Side chains at the interface of a nanobody and a helix-turn-helix regulator

The target is a helix-turn-helix transcriptional regulator from Gammaproteobacteria, possibly one domain of it: MGKITQGEALRKLRVEVLGLKQDEYAKLVSVSRKTLSDVENNRGNYSADIINKIFKPFGLQTGLVPISKSLIASLFS

The starting binder is a 122-residue nanobody: QVQLQESGGGLVQAGGSLRLSCAASGSLPSNNSWGWYRQAPGKEREFVATILWDGEALYADSVKGRFTISRDNAKNTVYLQMNSLKPEDTAVYYCAVVQQLGPSITDFEVYWGQGTQVTVSS

Modelled complex:
């Protein structure tokens, strides 16, 4: 996938894969329509739990990457 | 590259049952989800069911209690058991896989099958 925002990805998946309106999708993932709209439009800051909940129907979730090799080494010493 | 092939569609009387299959070829890592979708003539495609890698399933309200999604990871295949079929279930049924390619939630691919026709007569 090229460089798209998280909100653009969500809209693409909702519209092109599921074919659901925002209200229908919000109900499916048990969030408010406002929360869904905010996430799709890159408004506000939402927890990883909320983001993972919203993307759950597609089996997608947030992950972590190491920012340096020395950090990784210190965690396992 | 993943290729998906649906099978099991056909003509059935209302109240009857069908079992759809969707088989994947190619490399398909475990971090994916499978879904079933349907499109009737003149209507938008609609979500039917999805199953996650851990076996958790989600259903559209219109099919809850009648349809069951399952997966066999050893065969790279997902199934949709459709019971108590109604004429309103008449549609082309598509399977799709969403595969996460990395830790970023925006790093994914979507693969679609070609569809299988289900026709429910009254």
């Amino acid at each position: 996938m090229g460089k798209i925002t998280q909100g653009e990805a969500l809209r693409k998946l909702r519209v092109e894969v599921l074919g659901l309106k925002q209200d229908e999708y919000a109900k499916l993932v048990s969030v408010s329509r406002k929360t869904l709209s905010d996430v799709e439009n890159n408004r506000g800051n939402y927890s990883a739990d909320i983001i993972n909940k919203i993307f759950k129907p597609f089996g997608l979730q947030t992950g972590l990457v190491p920012i340096s090799k020395s950090l990784i080494a210190s965690l396992f010493s | 590259q993943v290729q998906l092939q649906e099978s099991g569609g056909g003509l059935v009387q209302a109240g009857g049952s069908l079992r759809l299959s969707c088989a994947a070829s190619g490399s398909l890592p475990s971090n994916n989800s499978w879904g079933w979708y349907r499109q009737a003539p003149g209507k938008e495609r609609e979500f039917v069911a999805t199953i996650l890698w851990d076996g958790e399933a989600l259903y559209a309200d219109s099919v809850k209690g009648r349809f069951t999604i399952s997966r066999d990871n050893a065969k790279n295949t997902v199934y949709l058991q459709m019971n108590s079929l109604k004429p309103e279930d008449t549609a082309v049924y598509y399977c799709a896989v969403v595969q996460q390619l990395g830790p970023s939630i925006t790093d994914f691919e979507v693969y679609w099958g070609q569809g299988t026709q289900v026709t429910v007569s009254s």

Numbering is sequential along each chain rather than by an antibody scheme. Target residues are always labelled as such, and all others belong to the binder. Every structure here is a model, and every effect on binding is predicted by evaluating those models, not measured.

The site combines helical residues, including target A9, L13, V17, L18, L28 and F55 to F58, with a loop that runs on from target G59. At the start, CDR3 lies against target Q6, A9, L13 and that loop, while CDR1 and CDR2 meet target K56 to F58. Framework residues Y37, F47 and W112 cover a patch formed by target V17, L18 and L28. Each round modifies the working design, the best one so far.

1. Q99I leaves the modelled interface about as good as before. Neither glutamine nor isoleucine at this CDR3 position holds a steady contact with the target, which probably explains the indifference. I105 loses its contact with target T62 at no evident cost. The starting sequence remains the working design.

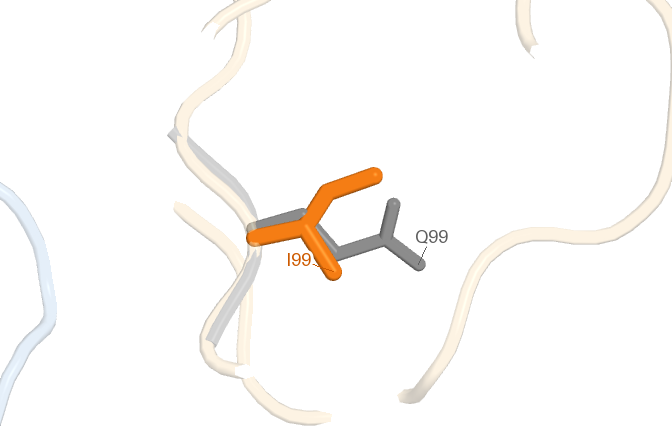
Q99I, with no target residue near enough to draw; close-ups show old side chains in gray, new ones in orange and target residues in blue. Each close-up shows one of several predicted models, with close polar atoms joined by dashes; only those that persist from model to model count as bonds in the text.

2. P29N+T106V is neutral in the calculation. Position 29 in CDR1 has no steady contact in either form. In CDR3, valine rests against target Q6 and A9 just as threonine does. The two side chains are similar in shape, so the hydroxyl appears dispensable. Neither substitution is kept.

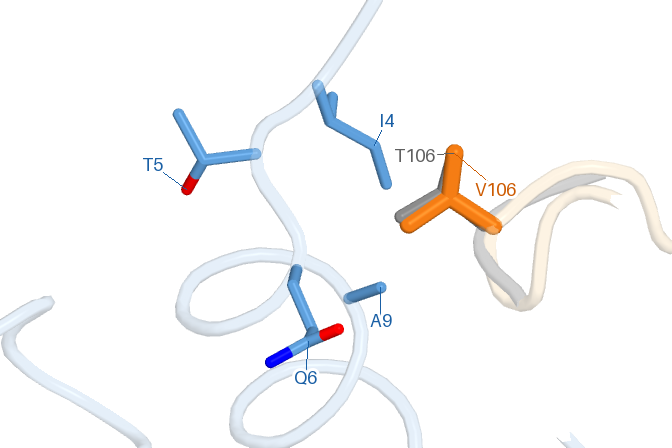
T106V beside target I4, T5, Q6 and A9.

3. Q100W is disfavored by the calculation and is dropped. Q100 in CDR3 lies against target L60 and hydrogen-bonds to the backbone of target Q61. With tryptophan, the model finds no reliable placement for the binder, so the new contacts are unknown. A bulky, rigid ring may fit poorly where a slender side chain reaches the target's backbone.

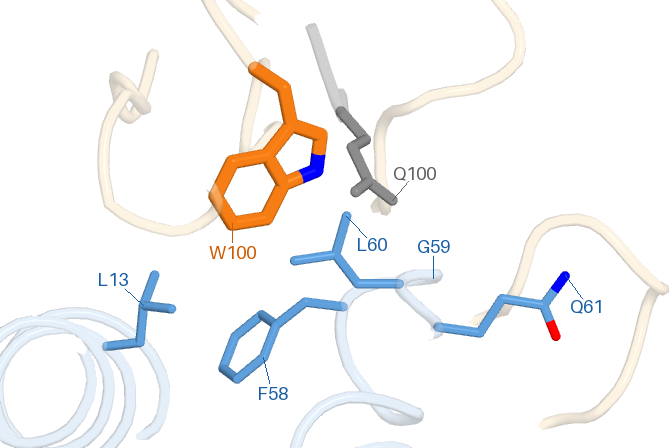
Q100W with target L13, F58, G59, L60 and Q61.

4. With V98A+F108K, the modelled interface deteriorates sharply. These CDR3 residues cover a hydrophobic patch, V98 touching target F58 and L60, and F108 touching target A9, L13 and L60. The variant has no dependable bound pose. Shrinking one side chain and putting a charge on the other plausibly spoils this cover, though their shares cannot be separated. Both are discarded.

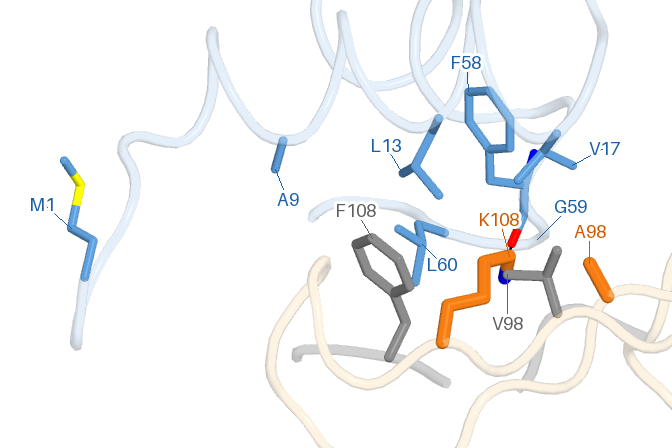
F108K and V98A among target M1, A9, L13, V17, F58, G59 and L60.

5. P103Y+I105A+T106V+D107Y makes the modelled interaction weaker, and the working design stands. Beforehand, P103 forms a backbone hydrogen bond with target G63 and touches target V65, while I105 nestles among target Q6, F55, L60, Q61 and T62. T106 meets target Q6 and A9, and D107 only grazes target M1. The variant cannot be placed with confidence. Losing the well-surrounded isoleucine is a reasonable suspect, but none of these CDR3 changes is isolated here.

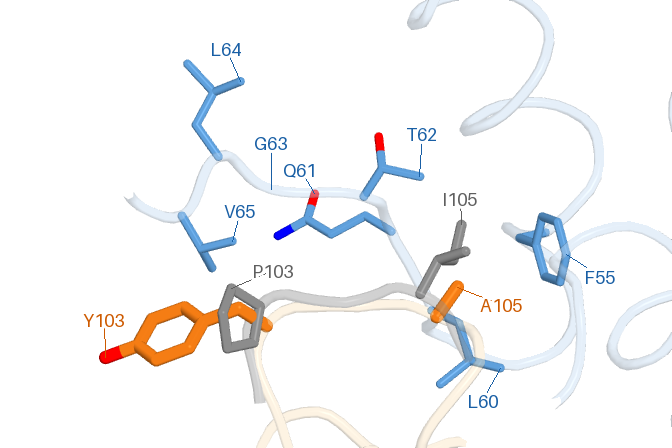
I105A and P103Y with target F55 and the stretch from target L60 to V65.

6. P29N+W34M+L58F+Q99I is favored by the calculation, and all four substitutions enter the working design. Positions 29, 34 and 99 make no steady contact before or after. In CDR2, L58 touches only target P57, whereas phenylalanine also reaches target L28 and K56. A broad ring can lie across leucine, proline and the hydrocarbon stem of lysine, making it the likeliest contributor, although this round alone cannot show that. T50 stops packing against target P57 but has a hydrogen bond to its backbone.

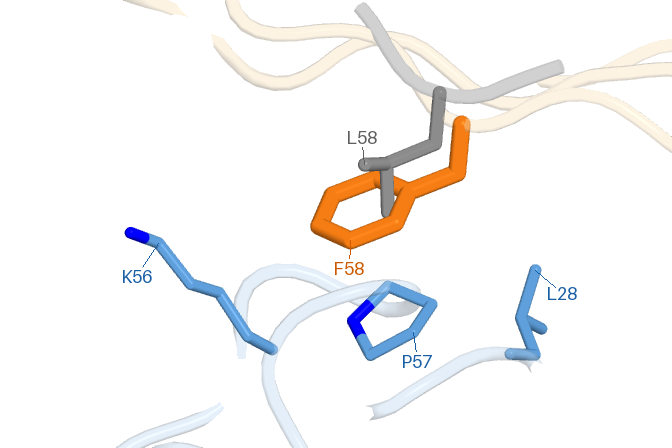
L58F next to target L28, K56 and P57.

7. S33E+T50I brings no appreciable change to the modelled interaction. S33 in CDR1 hydrogen-bonds to the backbone of target F58, and T50 in CDR2 to that of target P57. Both bonds give way to packing, with glutamate against target P57 and F58 and isoleucine against target P57. F47 gains target L20, while binder F58 loses target K56. The gains may offset the losses, and the pair is not adopted.

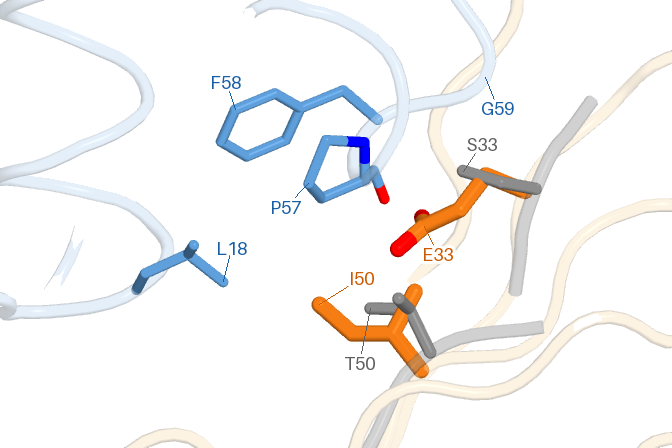
S33E and T50I near target L18, P57, F58 and G59.

8. The modelled interface deteriorates with S33T+F58I, which is set aside. Threonine keeps the serine's hydrogen bond to the backbone of target F58 and adds one to target G59, and T50 again packs against target P57. Isoleucine at 58 retains target L28 and P57 but falls short of target K56. Loss of the ring may outweigh the added contacts, though a cost from threonine cannot be excluded.

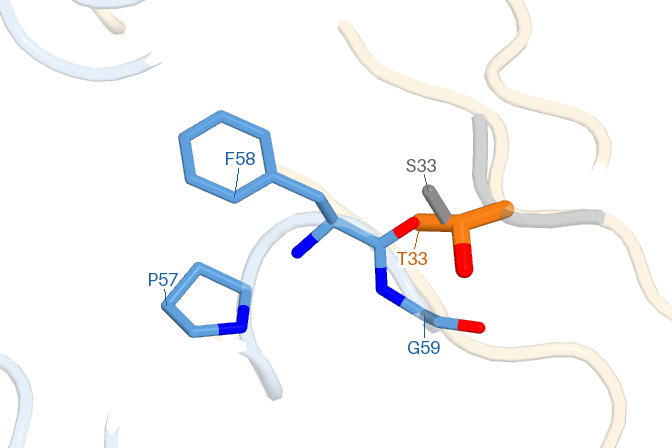
S33T beside target P57, F58 and G59.

9. The calculation is indifferent to T50V+Q100R, so the working design is unchanged. Valine trades the hydrogen bond to target P57 for packing. Arginine stays against target L60 but lacks the glutamine's bond to target Q61. Elsewhere, the S33 bond moves from target F58 to P57, L52 gains target P57, and P103 leaves target G63. Position 100 thus seems to accept a long, flexible, positive side chain, at least in this pairing.

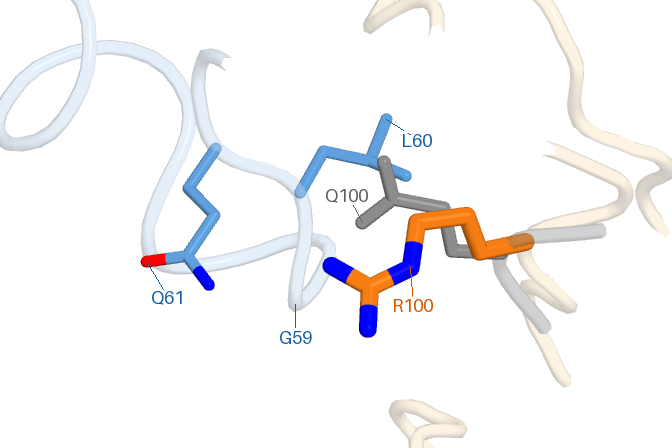
Q100R alongside target G59, L60 and Q61.

10. V98Y+P103K makes the modelled interaction much weaker and is not kept. Tyrosine at 98 still touches target F58 but exchanges target L60 for V17. Lysine at 103 preserves the backbone bond with target G63 while losing the proline's packing on target G63 and V65. The S33 bond shifts to target P57, and W53 meets target G59. Tyrosine may be too large for the valine's place beside target L60, but either substitution could contribute.

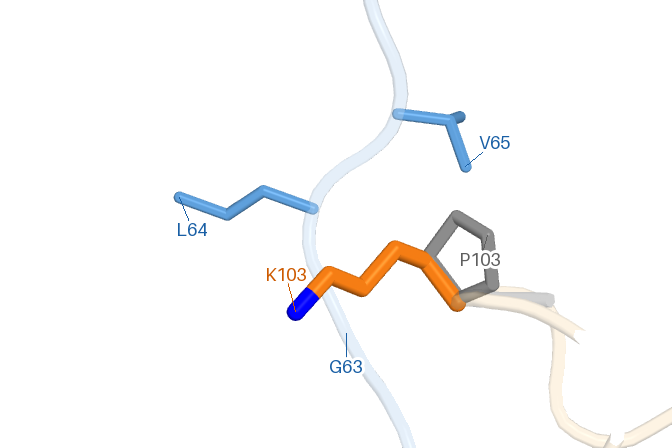
P103K near target G63, L64 and V65.

11. F58L, a return to the starting residue, is disfavored by the calculation. Leucine touches target L28 and P57 but not K56, and I105 loses target T62. This single substitution shows that phenylalanine is preferred here, supporting the reading of round 6. Its broader surface is the probable reason, rather than the lysine contact alone, which lapses without net harm in round 7. Binder F58 stays.

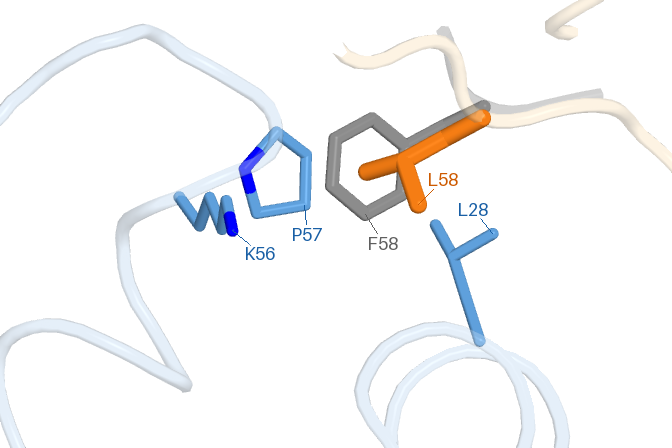
F58L with target L28, K56 and P57.

12. With L52I, the modelled interface improves greatly, and this becomes the working design. Leucine at this CDR2 position touches only target K56, while isoleucine reaches target K56, P57 and G59. T50 also packs against target P57 and W53 against target G59, although P103 lets go of target G63. The two side chains are isomers, so the gain presumably comes from shape: branching nearer the backbone may let CDR2 settle better against the target.

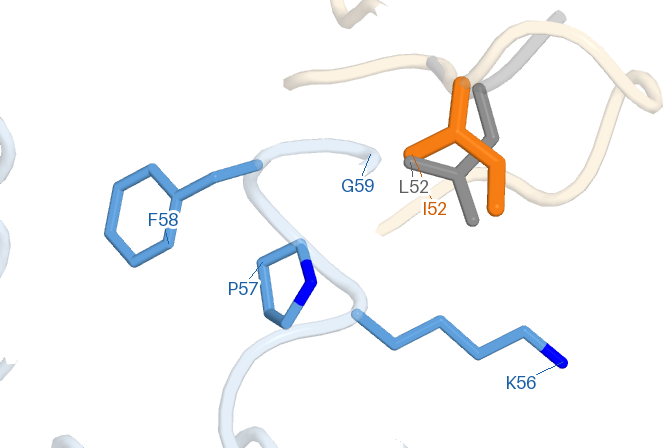
L52I with target K56, P57, F58 and G59, the old binder superimposed on the new pose.

13. The modelled interaction gets stronger with I52A+I105H, and both substitutions are carried forward. Alanine at 52 keeps only target K56, and T50 no longer packs on target P57. Histidine at 105 retains all the isoleucine's neighbors, adds target I51 and hydrogen-bonds to target Q6 and T62. N31 gains a hydrogen bond to target Q61, and D54 a salt bridge with target K56. A ring with polar nitrogens suits a pocket of mixed hydrophobic and polar character, though alanine may also help by giving CDR2 room to shift.

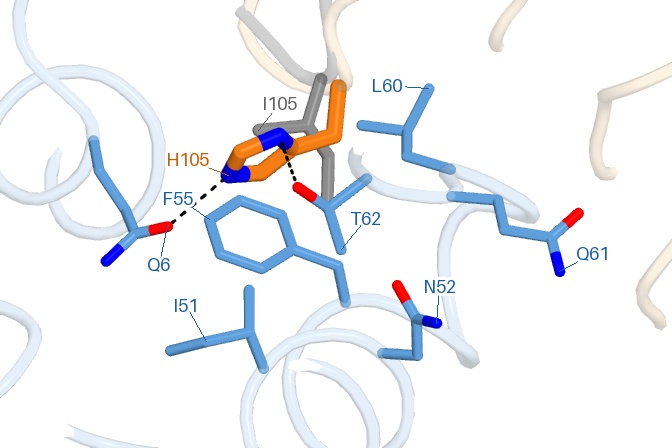
I105H surrounded by target Q6, I51, N52, F55, L60, Q61 and T62.

14. A52L+Q100E is strongly disfavored by the calculation and is dropped. Leucine adds target P57 to the contact with target K56. Glutamate stays against target L60 but, lacking the amide's donor group, loses the bond to the backbone of target Q61. CDR1 residues N31, N32 and S33 lose hydrogen bonds to target Q61, G59 and F58, respectively, and new backbone bonds from F47 to target L18 and P103 to target G63 do not compensate. Leucine has already proved inferior to isoleucine at 52, so the new charge need not be the sole cause.

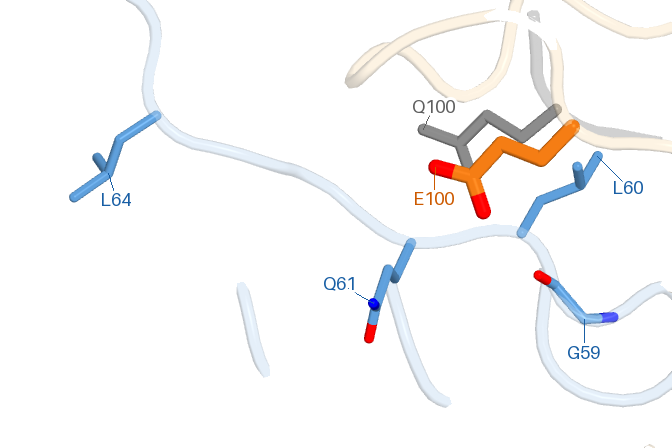
Q100E beside target G59, L60, Q61 and L64.

15. Under N32R+G102L+P103A+H105A, the modelled interface deteriorates markedly, and the working design stands. Arginine at 32 replaces a backbone-to-backbone bond with target G59 by hydrogen bonds to target G59 and Q61. L102 just brushes target V65, A103 bonds to the backbone of target G63, and W53 gains target K56. Alanine at 105 packs only on target F55, with a backbone bond to target Q61, and the histidine's bonds to target Q6 and T62 disappear. N31 and S33 also lose their bonds to target Q61 and F58. The emptied pocket and disturbed CDR1 are both plausible causes.

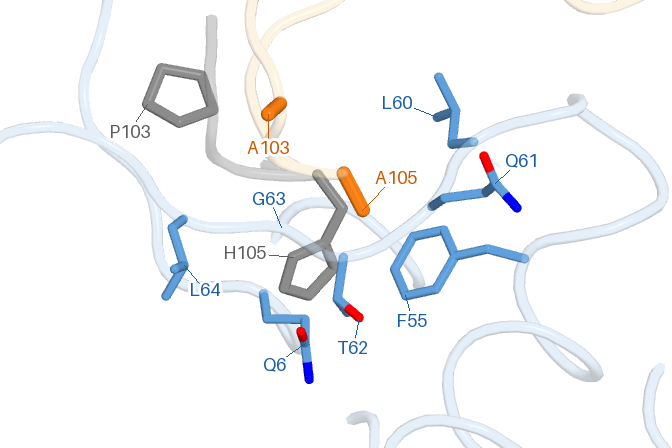
H105A and P103A with target Q6, F55 and the stretch from target L60 to L64.

16. S33M+F58V leaves the modelled interaction far weaker and is discarded. Methionine still touches target F58 but loses the serine's hydrogen bonds to the backbone of target P57 and F58. Valine at 58 reaches only target L28. N31 and N32 lose their bonds, and F47 parts from target L28, while P103 regains target G63 and V65. The result fits the preference for a ring at 58, with the disruption of CDR1 probably adding to the cost.

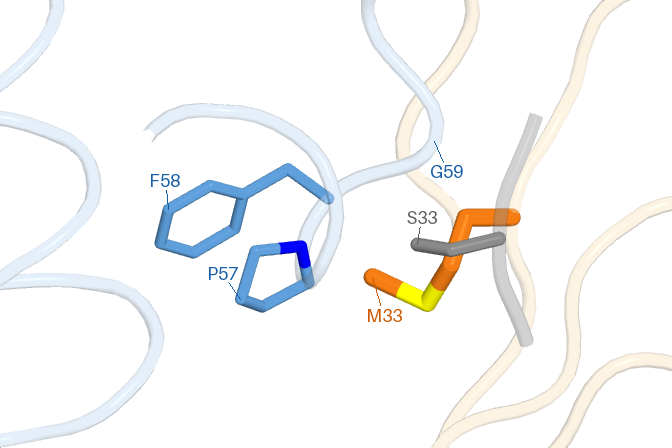
S33M next to target P57, F58 and G59.

17. The calculation strongly disfavors N32Y+S33R+W53S+T106I, and none of it is kept. Y32 and S53 make no steady contact, whereas N32 and W53 both hydrogen-bond to the backbone of target G59. Arginine at 33 lies against target F58 and G59 without the serine's bonds, and N31 loses target Q61. Isoleucine at 106 preserves the contacts with target Q6 and A9, and P103 again picks up target G63 and V65. The damage most likely lies in the lost CDR1 and CDR2 hydrogen bonds.

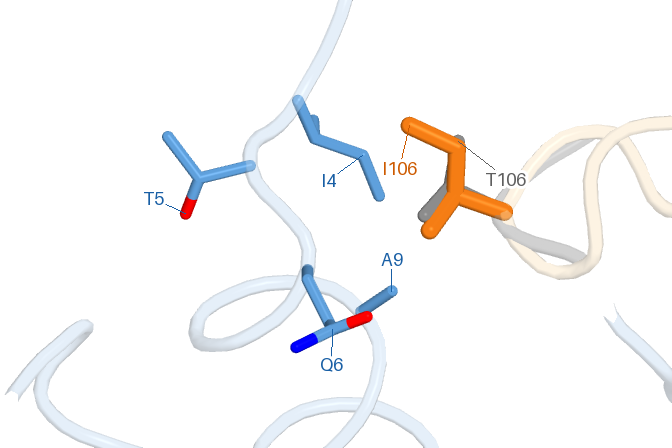
T106I beside target I4, T5, Q6 and A9.

18. With N32F alone, the modelled interaction gets weaker, so asparagine stays. N32 forms a backbone-to-backbone bond with target G59, while phenylalanine makes no steady contact. The N31 bond to target Q61 and the backbone-to-backbone bond between S33 and target F58 vanish too. Asparagine probably supports a CDR1 conformation that matches the target's backbone, since arginine and tyrosine here also accompany the loss of these bonds.

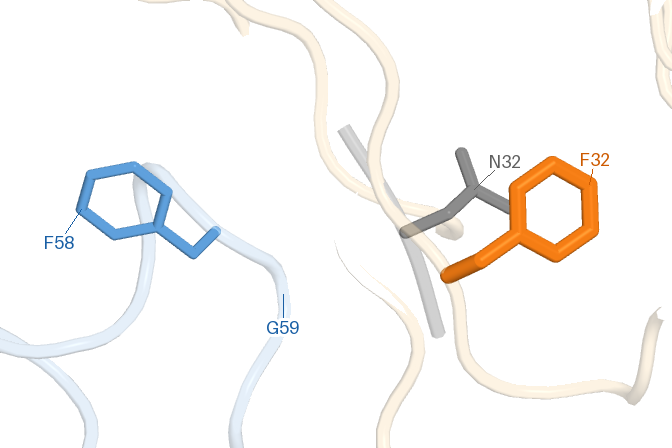
N32F near target F58 and G59.

19. P103R+F108Y leaves the modelled interface essentially level, and the working design is retained. Proline at 103 only skims target Q61, whereas arginine lies against target L64 and P66. Tyrosine at 108 keeps target L13 and L60 but loses target A9. The preserved aromatic ring may explain why this pair is tolerated, in contrast to the pair containing F108K.

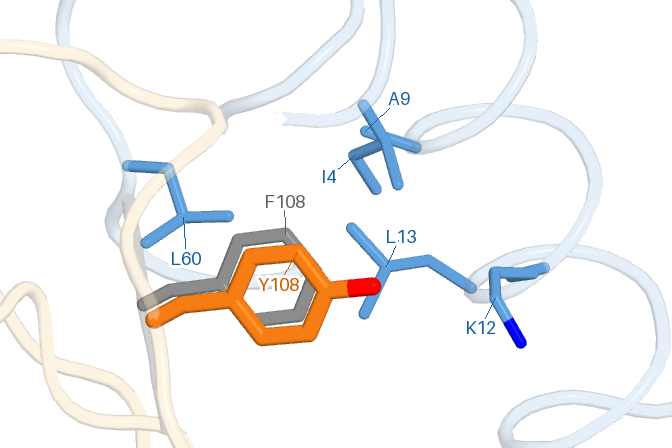
F108Y among target I4, A9, K12, L13 and L60.

The best design overall comes from round 13 and carries P29N+W34M+L52A+L58F+Q99I+I105H relative to the start. It is strongly favored over the starting nanobody by the calculation, and its interface is predicted with confidence.

Its sequence is: QVQLQESGGGLVQAGGSLRLSCAASGSLNSNNSMGWYRQAPGKEREFVATIAWDGEAFYADSVKGRFTISRDNAKNTVYLQMNSLKPEDTAVYYCAVVIQLGPSHTDFEVYWGQGTQVTVSS

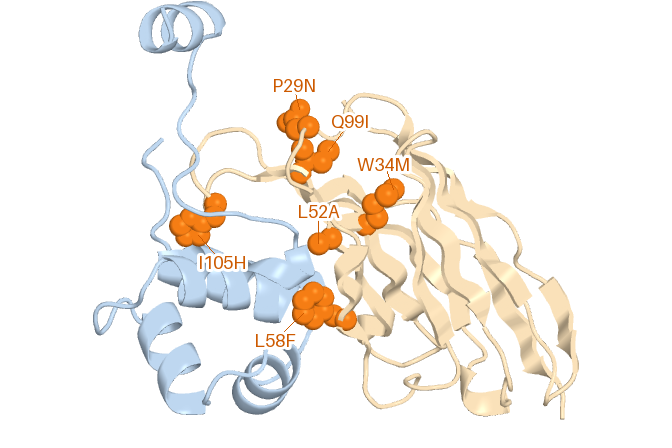
The whole final complex, with the target in pale blue, the binder in pale orange and side chains that differ from the start as orange spheres.

Against this target, the predictions favor a binder that covers the hydrophobic patches and pairs with the exposed backbone from target P57 to Q61. Position 58 prefers phenylalanine to smaller aliphatic residues across target L28, K56 and P57. Position 105 does best with histidine, which packs by target F55 and L60 while bonding to target Q6 and T62. At 52, isoleucine beats leucine, and alanine works alongside H105. Valine at 98 and an aromatic residue at 108 cover the patch around target L60.

The favored polar contacts come from N31, N32, S33, W53 and Q100 along the target's loop and the adjoining helix end, and from D54 and E56 pairing with target K56. The framework contacts, including packing on target V17, L18 and L28 and the D61 salt bridge with target K27, persist in the final design but are untested by substitution. Positions 29, 50, 99, 103 and 106 appear more permissive.

The predictions argue against phenylalanine at 32, tryptophan at 100 and leucine at 58. On the less direct evidence of combined substitutions, they also discourage alanine at 105, lysine at 108, glutamate at 100, a much smaller or larger residue at 98, and methionine or arginine at 33.